Q: The target is a hydrolase from Phascolarctobacterium, or possibly one domain of it, with this sequence: MKYLMWDVDGTLILSGGAGKDAMIKVIKDYYFLDAFDFNKSLAGRTDSDIIKSVVTRLRGRCNSAEAAGLLIRYHMELPKQLPLHKGRVLKNVEKTLQYFCRPDSRYCNCLLTGNTSTGAHLKLQHFGLDQYFNHEHSVFGEISENREMLAKVAFHRLYMQNEQAKPNELIFIGDTPNDVRCANAIGAPCLIILEGSGYKPEDFAEVNPWKIIDCLPDDPKQLELLLDEAKSYAGGQNA

The starting design is a 70-residue minibinder: MSSREYGNEMLYEEVKRFYEVNMEELKREGDEEKYNELQELFNEFRRAFEEGNRERMEEVFRRMFDLVRR

Computed backbone of the complex, before any changes:
Amino acid sequence: MKYLMWDVDGTLILSGGAGKDAMIKVIKDYYFLDAFDFNKSLAGRTDSDIIKSVVTRLRGRCNSAEAAGLLIRYHMELPKQLPLHKGRVLKNVEKTLQYFCRPDSRYCNCLLTGNTSTGAHLKLQHFGLDQYFNHEHSVFGEISENREMLAKVAFHRLYMQNEQAKPNELIFIGDTPNDVRCANAIGAPCLIILEGSGYKPEDFAEVNPWKIIDCLPDDPKQLELLLDEAKSYAGGQNA
Amino acid sequence: MSSREYGNEMLYEEVKRFYEVNMEELKREGDEEKYNELQELFNEFRRAFEEGNRERMEEVFRRMFDLVRR
């Protein structure tokens, strides 16, 4: 059995800004601000890292209790924001996930995401996708502020079940250079899908993904054939 | 694994975990007044959950959060 480690935002769905707007609303309400803007891109970061950096910026130091409370407020706000935005499921995502849920699939759908487990659930529930994922091997952003550590946790869990486990039993599927860096931290293959990405192929030159495709194929069997090539992957270059 | 909405049960479990962590910290710090105040607020939060009163749960959590940050 191999595990597909799907990212959420930019890979499976576009939230139409719902996550960003939910965080902004929670921050503005809590700190009594008329306006708030993040100083940098949120892409490829964990929700914990984002919130802690905001608390540090506004308080001058990290306050873990304040950050935790803000995350809970974010979870209360996110379902209110999701219907207010023009988000969508990316092309062929649902039928691809359904294909890998068949009883004799060689691949299992999992999540590896900077979202908290609650945040990922709320987004995926909203788009009708939550039922397609195995949570046992999924890794979420509350585990670490460092996205590369999420990959290490995923492989460690697999290794604890089977000491013969290899990194290429995890296939990362994402849309950002950080997704590739995450996979590279454990020597696993990363497939990049450009459709929902804010990046172009040249933006991946320094991180060297296993494969880049424009979008998920119309026939999920074509994706399966491509994923089968990962069996020869050996830590950065195809054999 | 069945999917779940962010309902009263999920909010309760997240706030309970928040409460337990902060109670351990307040106990170590010896802040008896905050410890007792947070305990009273969590009891109110639990009662709101048992009554199915989502609006009251959110209001009481806001007060719990404001207390912890002081």
């Amino acid at each position: 059995m191999k595990y597909l480690m799907w990212d959420v935002d930019g890979t499976l769905i576009l939230s139409g800004g719902a996550g960003k707007d939910a965080m902004i609303k929670v921050i503005k309400d809590y700190y009594f601000l008329d306006a708030f803007d993040f100083n940098k891109s949120l892409a490829g970061r964990t929700d914990s890292d984002i919130i802690k950096s905001v608390v540090t910026r506004l308080r001058g130091r990290c306050n873990s209790a304040e950050a935790a409370g803000l995350l809970i407020r974010y979870h209360m706000e996110l379902p209110k924001q999701l219907p207010l935005h023009k988000g969508r499921v990316l092309k062929n995502v649902e039928k691809t996930l359904q294909y890998f849920c068949r009883p004799d699939s060689r691949y299992c759908n999992c999540l590896l995401t900077g979202n908290t487990s609650t945040g990922a659930h709320l987004k995926l529930q909203h788009f009708g996708l939550d039922q397609y994922f195995n949570h046992e091997h999924s890794v979420f952003g509350e585990i670490s502020e460092n996205r590369e550590m999420l990959a290490k946790v995923a492989f460690h869990r697999l290794y604890m079940q089977n000491e013969q486990a290899k990194p290429n039993e995890l296939i990362f599927i994402g849309d950002t250079p950080n997704d590739v860096r995450c996979a590279n931290a454990i020597g696993a293959p990363c497939l990049i899908i450009l459709e929902g990405s804010g990046y172009k192929p040249e933006d991946f030159a320094e991180v060297n993904p296993w494969k880049i495709i424009d979008c998920l194929p119309d026939d999920p069997k074509q994706l399966e054939l491509l994923l089968d090539e990962a069996k020869s992957y050996a830590g950065g270059q195809n054999a | 694994m069945s999917s779940r909405e962010y309902g009263n049960e999920m909010l309760y479990e997240e706030v309970k975990r928040f409460y337990e962590v902060n109670m351990e910290e307040l106990k170590r710090e010896g802040d008896e007044e905050k410890y007792n105040e947070l305990q009273e607020l969590f009891n109110e939060f639990r009662r709101a959950f048992e009554e199915g009163n989502r609006e009251r749960m959110e209001e009481v959590f806001r007060r719990m959060f404001d207390l912890v940050r002081r």

How does it sit on the target?

A: All structures and outcomes here are computed, not measured, with binding changes reflecting how a structure prediction model rates each variant's interface. The binder lays helices 1 and 3 against a mostly helical surface.

On helix 1, R4 and E5 make backbone hydrogen bonds to target H121, while Y6, M10, L11 and F18 cover a stretch including target A68, I72, M76, T118 and L122. Binder E14 hydrogen-bonds to target H75 and T118.

On helix 3, F61 and F65 lie against the target helix bearing G69 and R73. Binder E58 and D66 form salt bridges with target K80 and R73, respectively, and binder R69 hydrogen-bonds to target Y30. This design is the first baseline.

Q: What happens with S3P and E58K in the binder?

A: The variant is predicted to bind far worse, and the model cannot place it reliably. S3 has no steady target contact, but E58 rests on target M76 and pairs with K80. Lysine there would probably repel K80, though the proline could also disturb the start of helix 1.

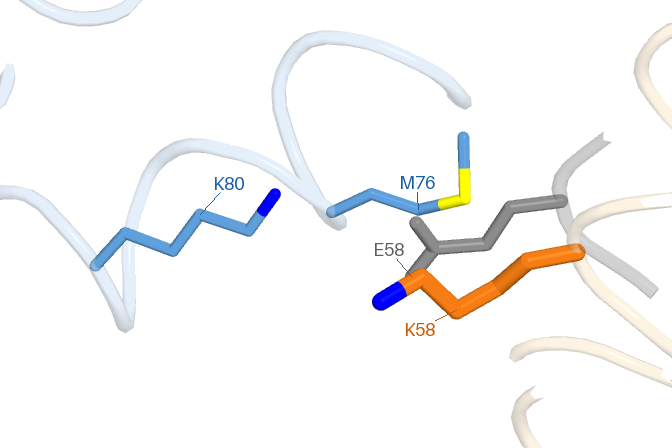
E58K is shown near target M76 and K80, with the old side chain gray, the new one orange and target residues blue. Only one of the repeated predictions is pictured each time, with dashes for its possible hydrogen bonds; the description keeps to bonds found in a majority of the models.

Q: What about E5I?

A: Predicted binding is essentially unchanged. The backbone hydrogen bond to target H121 gives way to isoleucine packing against target L122, Q125 and H126, apparently an even trade. The baseline keeps E5.

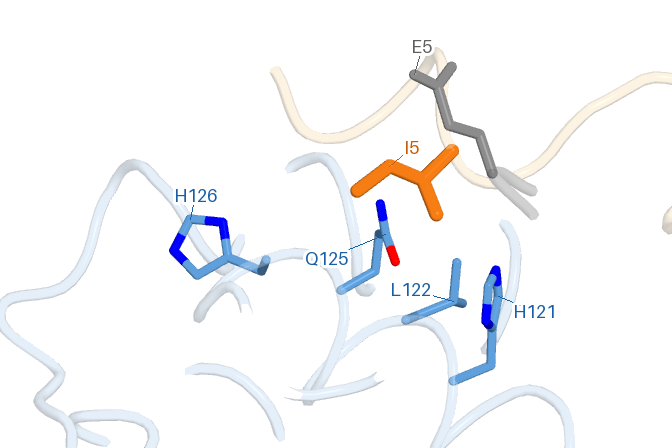
E5I is shown with target H121, L122, Q125 and H126.

Q: And E14H, F18I and F65Y together?

A: This variant is much less likely to bind, by the model, and has no dependable pose. The substitutions replace the acid that bonds to target H75 and T118, remove the ring over target A68, G69 and I72, and add a hydroxyl to the ring beside target Y30 and L70. Any of them could be responsible.

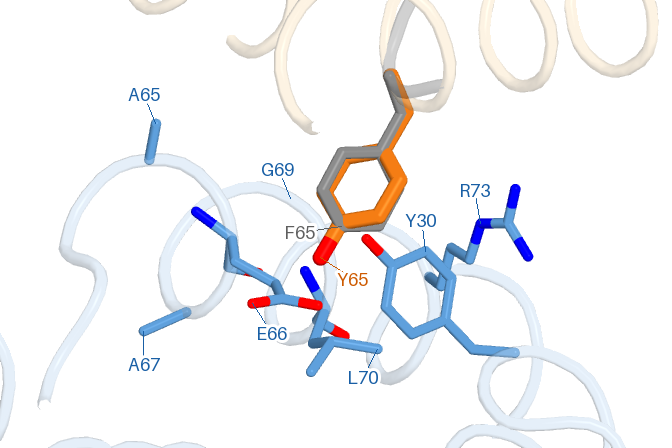
F65Y, laid onto the earlier design's pose, is shown with target residues including Y30, G69, L70 and R73.

Q: How does E14T fare alone?

A: It is predicted to diminish binding sharply, leaving the pose uncertain. Threonine is short, branched and neutral, so it probably cannot replace the glutamate's hydrogen bonds to target H75 and T118.

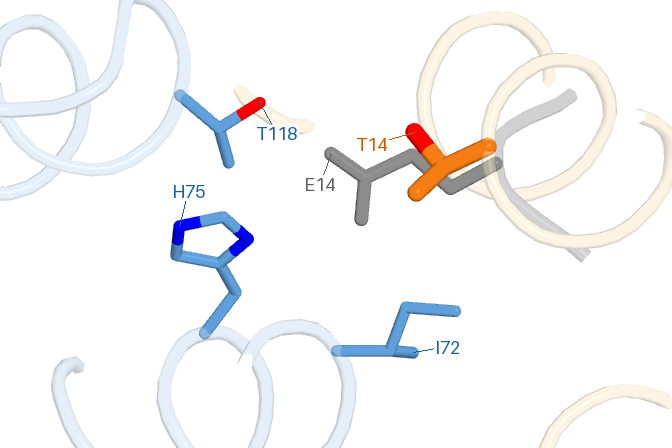
E14T is shown with target I72, H75 and T118.

Q: And E14N?

A: Predicted binding is again greatly reduced, with no settled placement. Asparagine can form hydrogen bonds, so polarity alone seems insufficient. The site at target H75 and T118 may need the charged oxygens of a carboxylate.

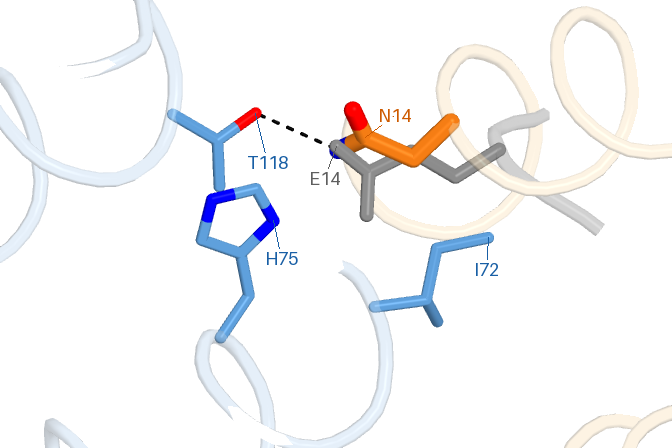
E14N is shown with target I72, H75 and T118.

Q: What does F61N do?

A: It is computed to be unfavorable, and the binder's position becomes unclear. The phenylalanine covers target G69, I72 and M76, a nonpolar patch that a small amide probably fills poorly. The starting design remains the baseline.

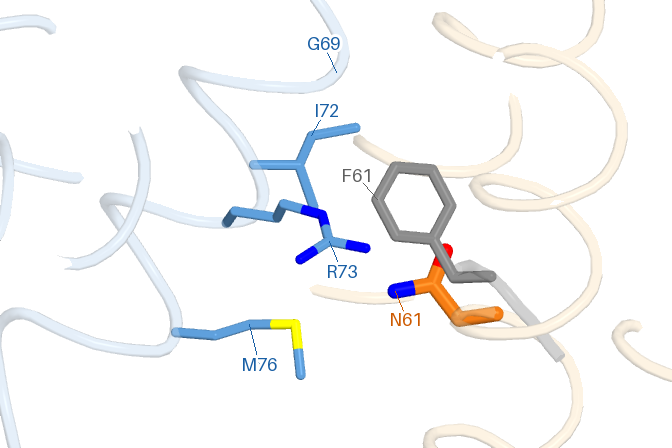
F61N is shown with target G69, I72, R73 and M76.

Q: What comes of L11I with E14D?

A: The pair is predicted to boost binding greatly and becomes the baseline. Binder I11 touches target H75 as well as M76, while D14 keeps the glutamate's packing on target I72 and T118 and its hydrogen bonds to H75 and T118.

The pose shifts, with binder F61 reaching target R73 and binder Y6 leaving target H75, M76 and T118. A shorter acid may let the helix seat better, but the two substitutions cannot be credited separately.

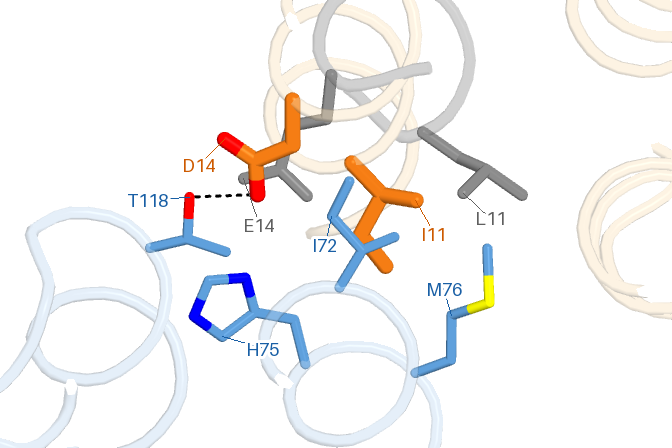
E14D and L11I are shown with target I72, H75, M76 and T118.

Q: From there, what about M10Q and E58N?

A: By the model, this variant is far less likely to bind. Binder M10 lies against target T118 and H121, whereas glutamine only grazes T118. N58 still meets target M76 but loses the salt bridge to K80. Either loss could matter, and a new contact from binder Y6 to target L122 does not compensate.

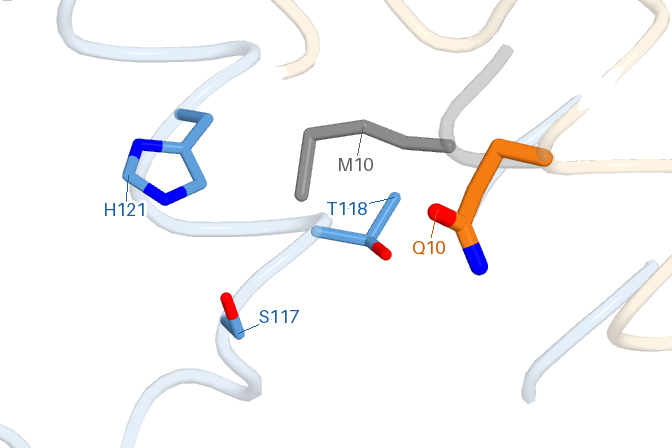
M10Q is shown with target S117, T118 and H121.

Q: And E58M alone?

A: Predicted binding is severely reduced, and no reliable pose emerges. Methionine might suit target M76, but it cannot pair with K80. This single substitution suggests that the negative charge at binder position 58 matters.

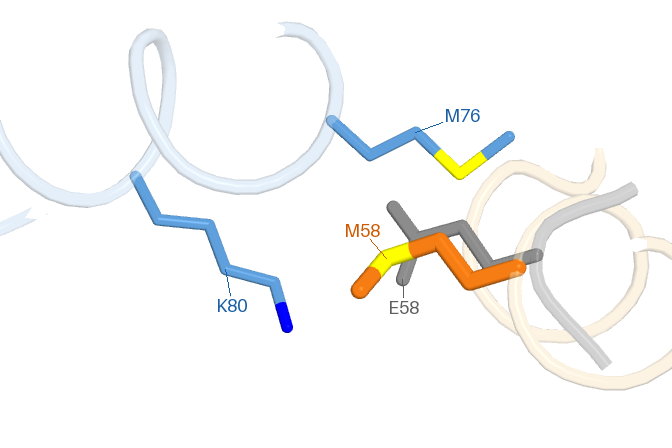
E58M is shown with target M76 and K80.

Q: How do I11F and R69V fare?

A: The variant is predicted to bind worse. Binder F11 trades target H75 for I72 while keeping M76, and V69 leaves target Y30 for A65 and E66. The pose shifts: binder Y6 returns to target H75, M76 and T118, but binder E58 loses target M76 and K80, and binder F61 loses target G69. The larger ring may force this movement, though valine's part is unresolved.

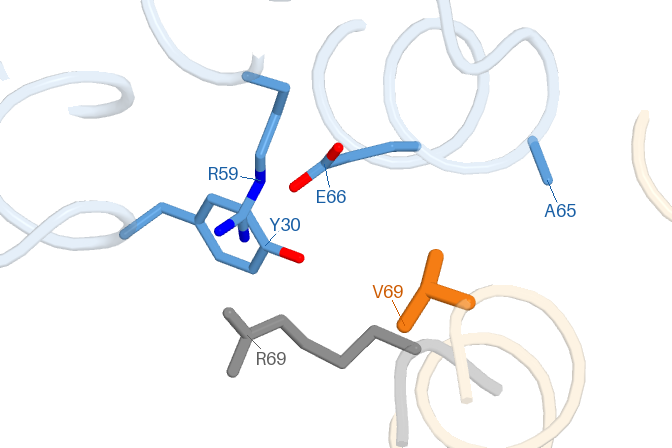
R69V is shown with target Y30, R59, A65 and E66.

Q: What about E9L, E20R and F65L?

A: Predicted binding stays about the same, so none is carried forward. Binder positions 9 and 20 have no steady target contact before or after. L65 keeps target Y30 and G69 but gives up E66, L70 and R73, suggesting that a smaller hydrophobic side chain can suffice here.

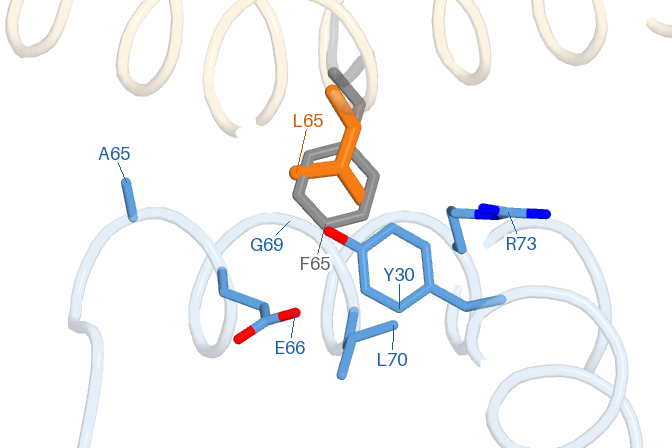
F65L is shown with target Y30, A65, E66, G69, L70 and R73.

Q: And M10L?

A: This substitution is computed to be favorable and joins the baseline. Leucine keeps target H121 and exchanges T118 for L122, while binder Y6 gains a hydrogen bond to target D130. Leucine-to-leucine packing and the new bond may both help.

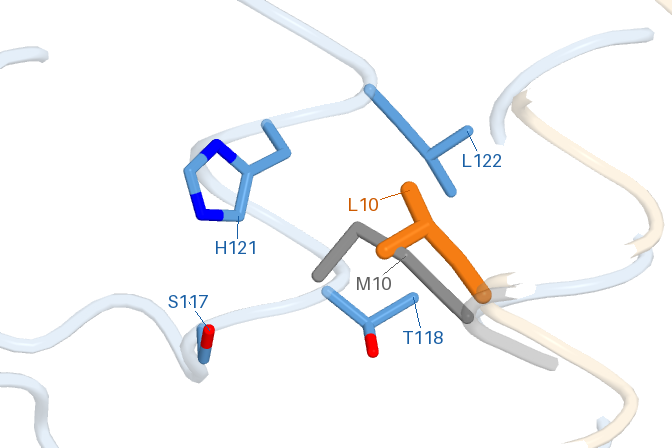
M10L is shown with target S117, T118, H121 and L122.

Q: What does E51A do?

A: It leaves predicted binding much as it is and is not kept. This position on binder helix 2 makes no steady target contact with either side chain. Binder R62 comes close to the similarly charged target R73, with no evident net cost.

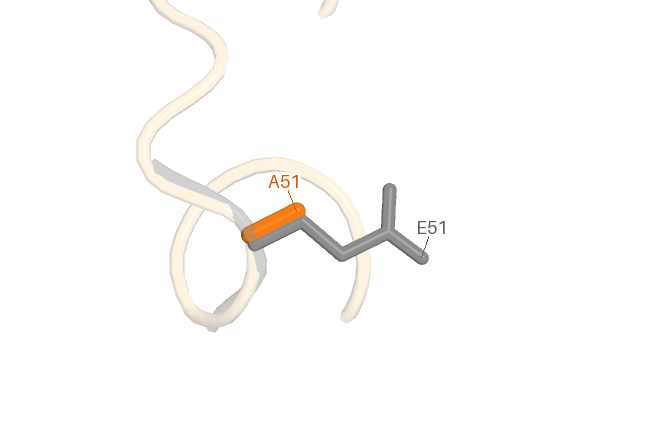
E51A is shown with no target residue close enough to be drawn.

Q: What about S2T, R54S and R69M?

A: Predicted binding is improved, making this variant the baseline. Binder position 2 has no steady contact either way, and S54 gives up the arginine's faint contacts with target H75, M76 and P79. M69 rests on target A65 and E66, whereas the arginine lies on target Y30 near the positive R59.

Relieving that repulsion may help, but no substitution is isolated. Like charges also draw together elsewhere: binder E58 with target E77, and binder R62 with target R73.

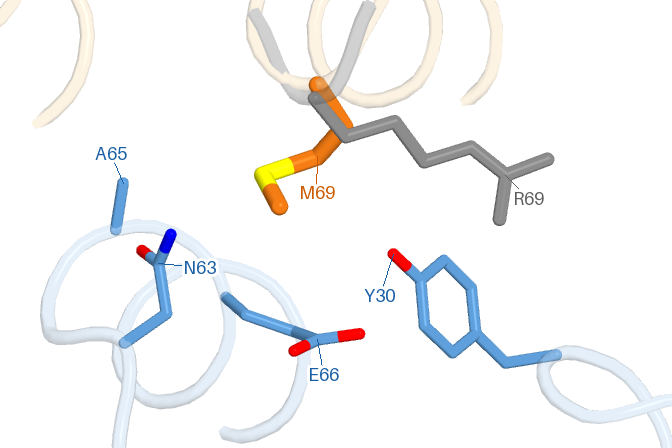
R69M is shown with target Y30, N63, A65 and E66.

Q: And M69Y?

A: The variant is predicted to bind much worse. Tyrosine keeps target E66 but loses A65, and binder F18 loses target A68. A rigid, bulky ring may fit this edge poorly, although those modest contact changes do not fully explain so large a drop.

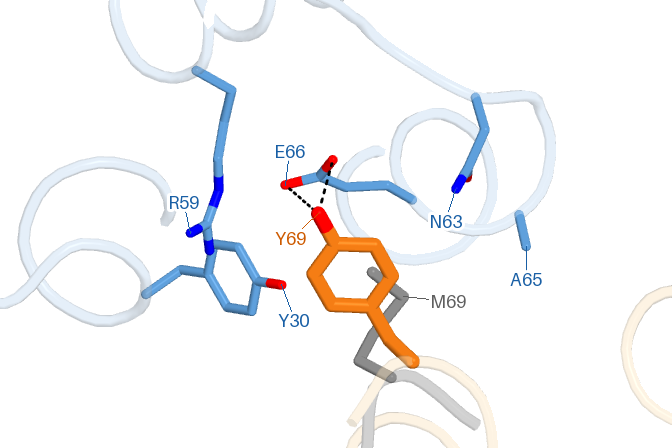
M69Y is shown with target Y30, R59, N63, A65 and E66.

Q: How about Y6L, F61L and F65E?

A: Together they are computed to be strongly unfavorable. Binder L6 keeps target Q125 but loses H121 and the hydrogen bond to D130. L61 holds only target I72. E65 forms a salt bridge with target R73 but leaves Y30, E66 and L70, and binder F18 slips off target G69. The salt bridge apparently cannot repay the combined loss of aromatic packing.

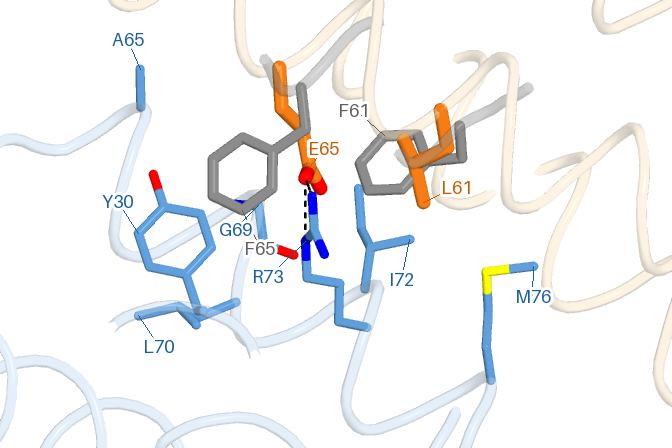
F65E and F61L are shown with target residues including Y30, G69, I72, R73 and M76.

Q: What does S3N do?

A: Predicted binding hardly changes, and the baseline keeps serine. Asparagine turns a glancing contact with target Q125 into packing and a hydrogen bond. Such a peripheral bond may gain little over bonding to water.

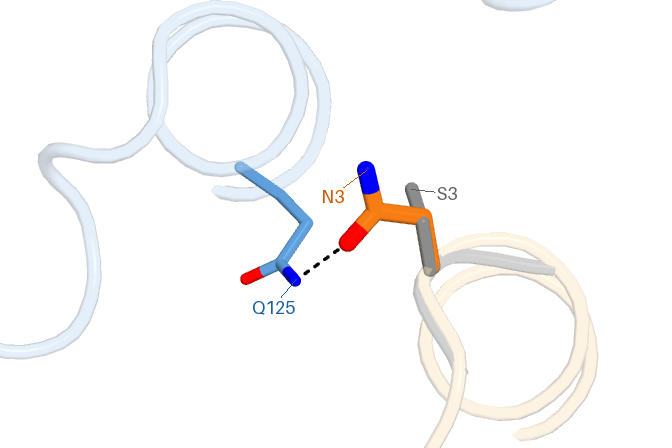
S3N is shown with target Q125.

Q: And F18W, N22A and M69G?

A: This combination is predicted to diminish binding. Binder W18 keeps target A68, G69 and I72 and adds a hydrogen bond to the backbone of target A65. A22 loses a faint contact with that same alanine, while binder G69 gives up target A65 and E66 and only brushes Y30. Glycine removes packing and may loosen helix 3, but its effect cannot be separated from the others.

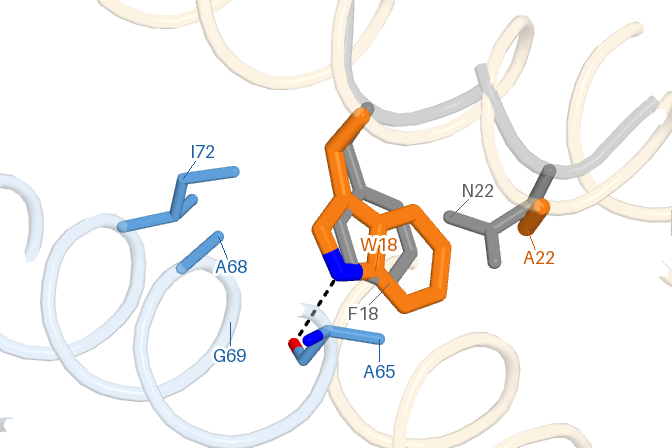
F18W and N22A are shown with target A65, A68, G69 and I72.

Q: Which design is best overall?

A: The one carrying S2T, M10L, L11I, E14D, R54S and R69M. It is predicted to bind far better than the start, with a confidently modelled interface, and its sequence is: MTSREYGNELIYEDVKRFYEVNMEELKREGDEEKYNELQELFNEFRRAFEEGNSERMEEVFRRMFDLVMR

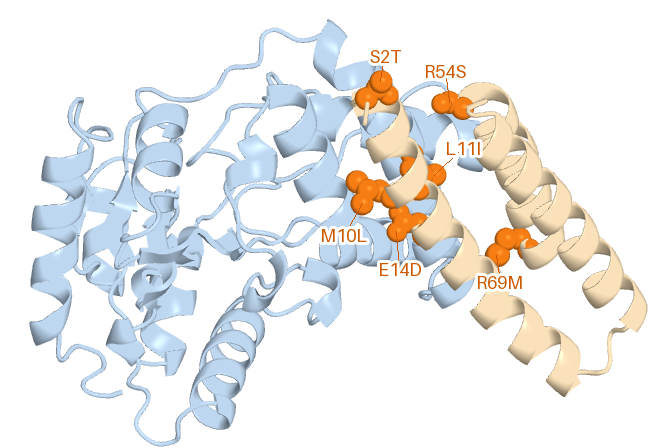
The whole final complex is shown with the target pale blue, the binder pale orange and side chains that differ from the start as orange spheres.

Q: What does this target want from a binder?

A: The predictions favor acids at two binder positions: 14, facing target H75 and T118, and 58, facing target K80. At 14, the preferred option is aspartate accompanied by I11, which lies on target H75 and M76.

Around these, they favor hydrophobic packing by binder L10 on target H121 and L122, F18 on A68, G69 and I72, and F61 on G69, I72, R73 and M76. Binder position 65 covers target Y30 and G69 with phenylalanine, and leucine appears tolerable. The best design also has Y6 bonded to target D130 and a flexible M69 against target A65 and E66.

The predictions argue against neutralizing either acid, putting a small polar residue at 61 or tyrosine at 69, or removing the rings at 6, 61 and 65 together. Extra contacts near the binder's N-terminus, as at positions 3 and 5, bring no clear predicted gain.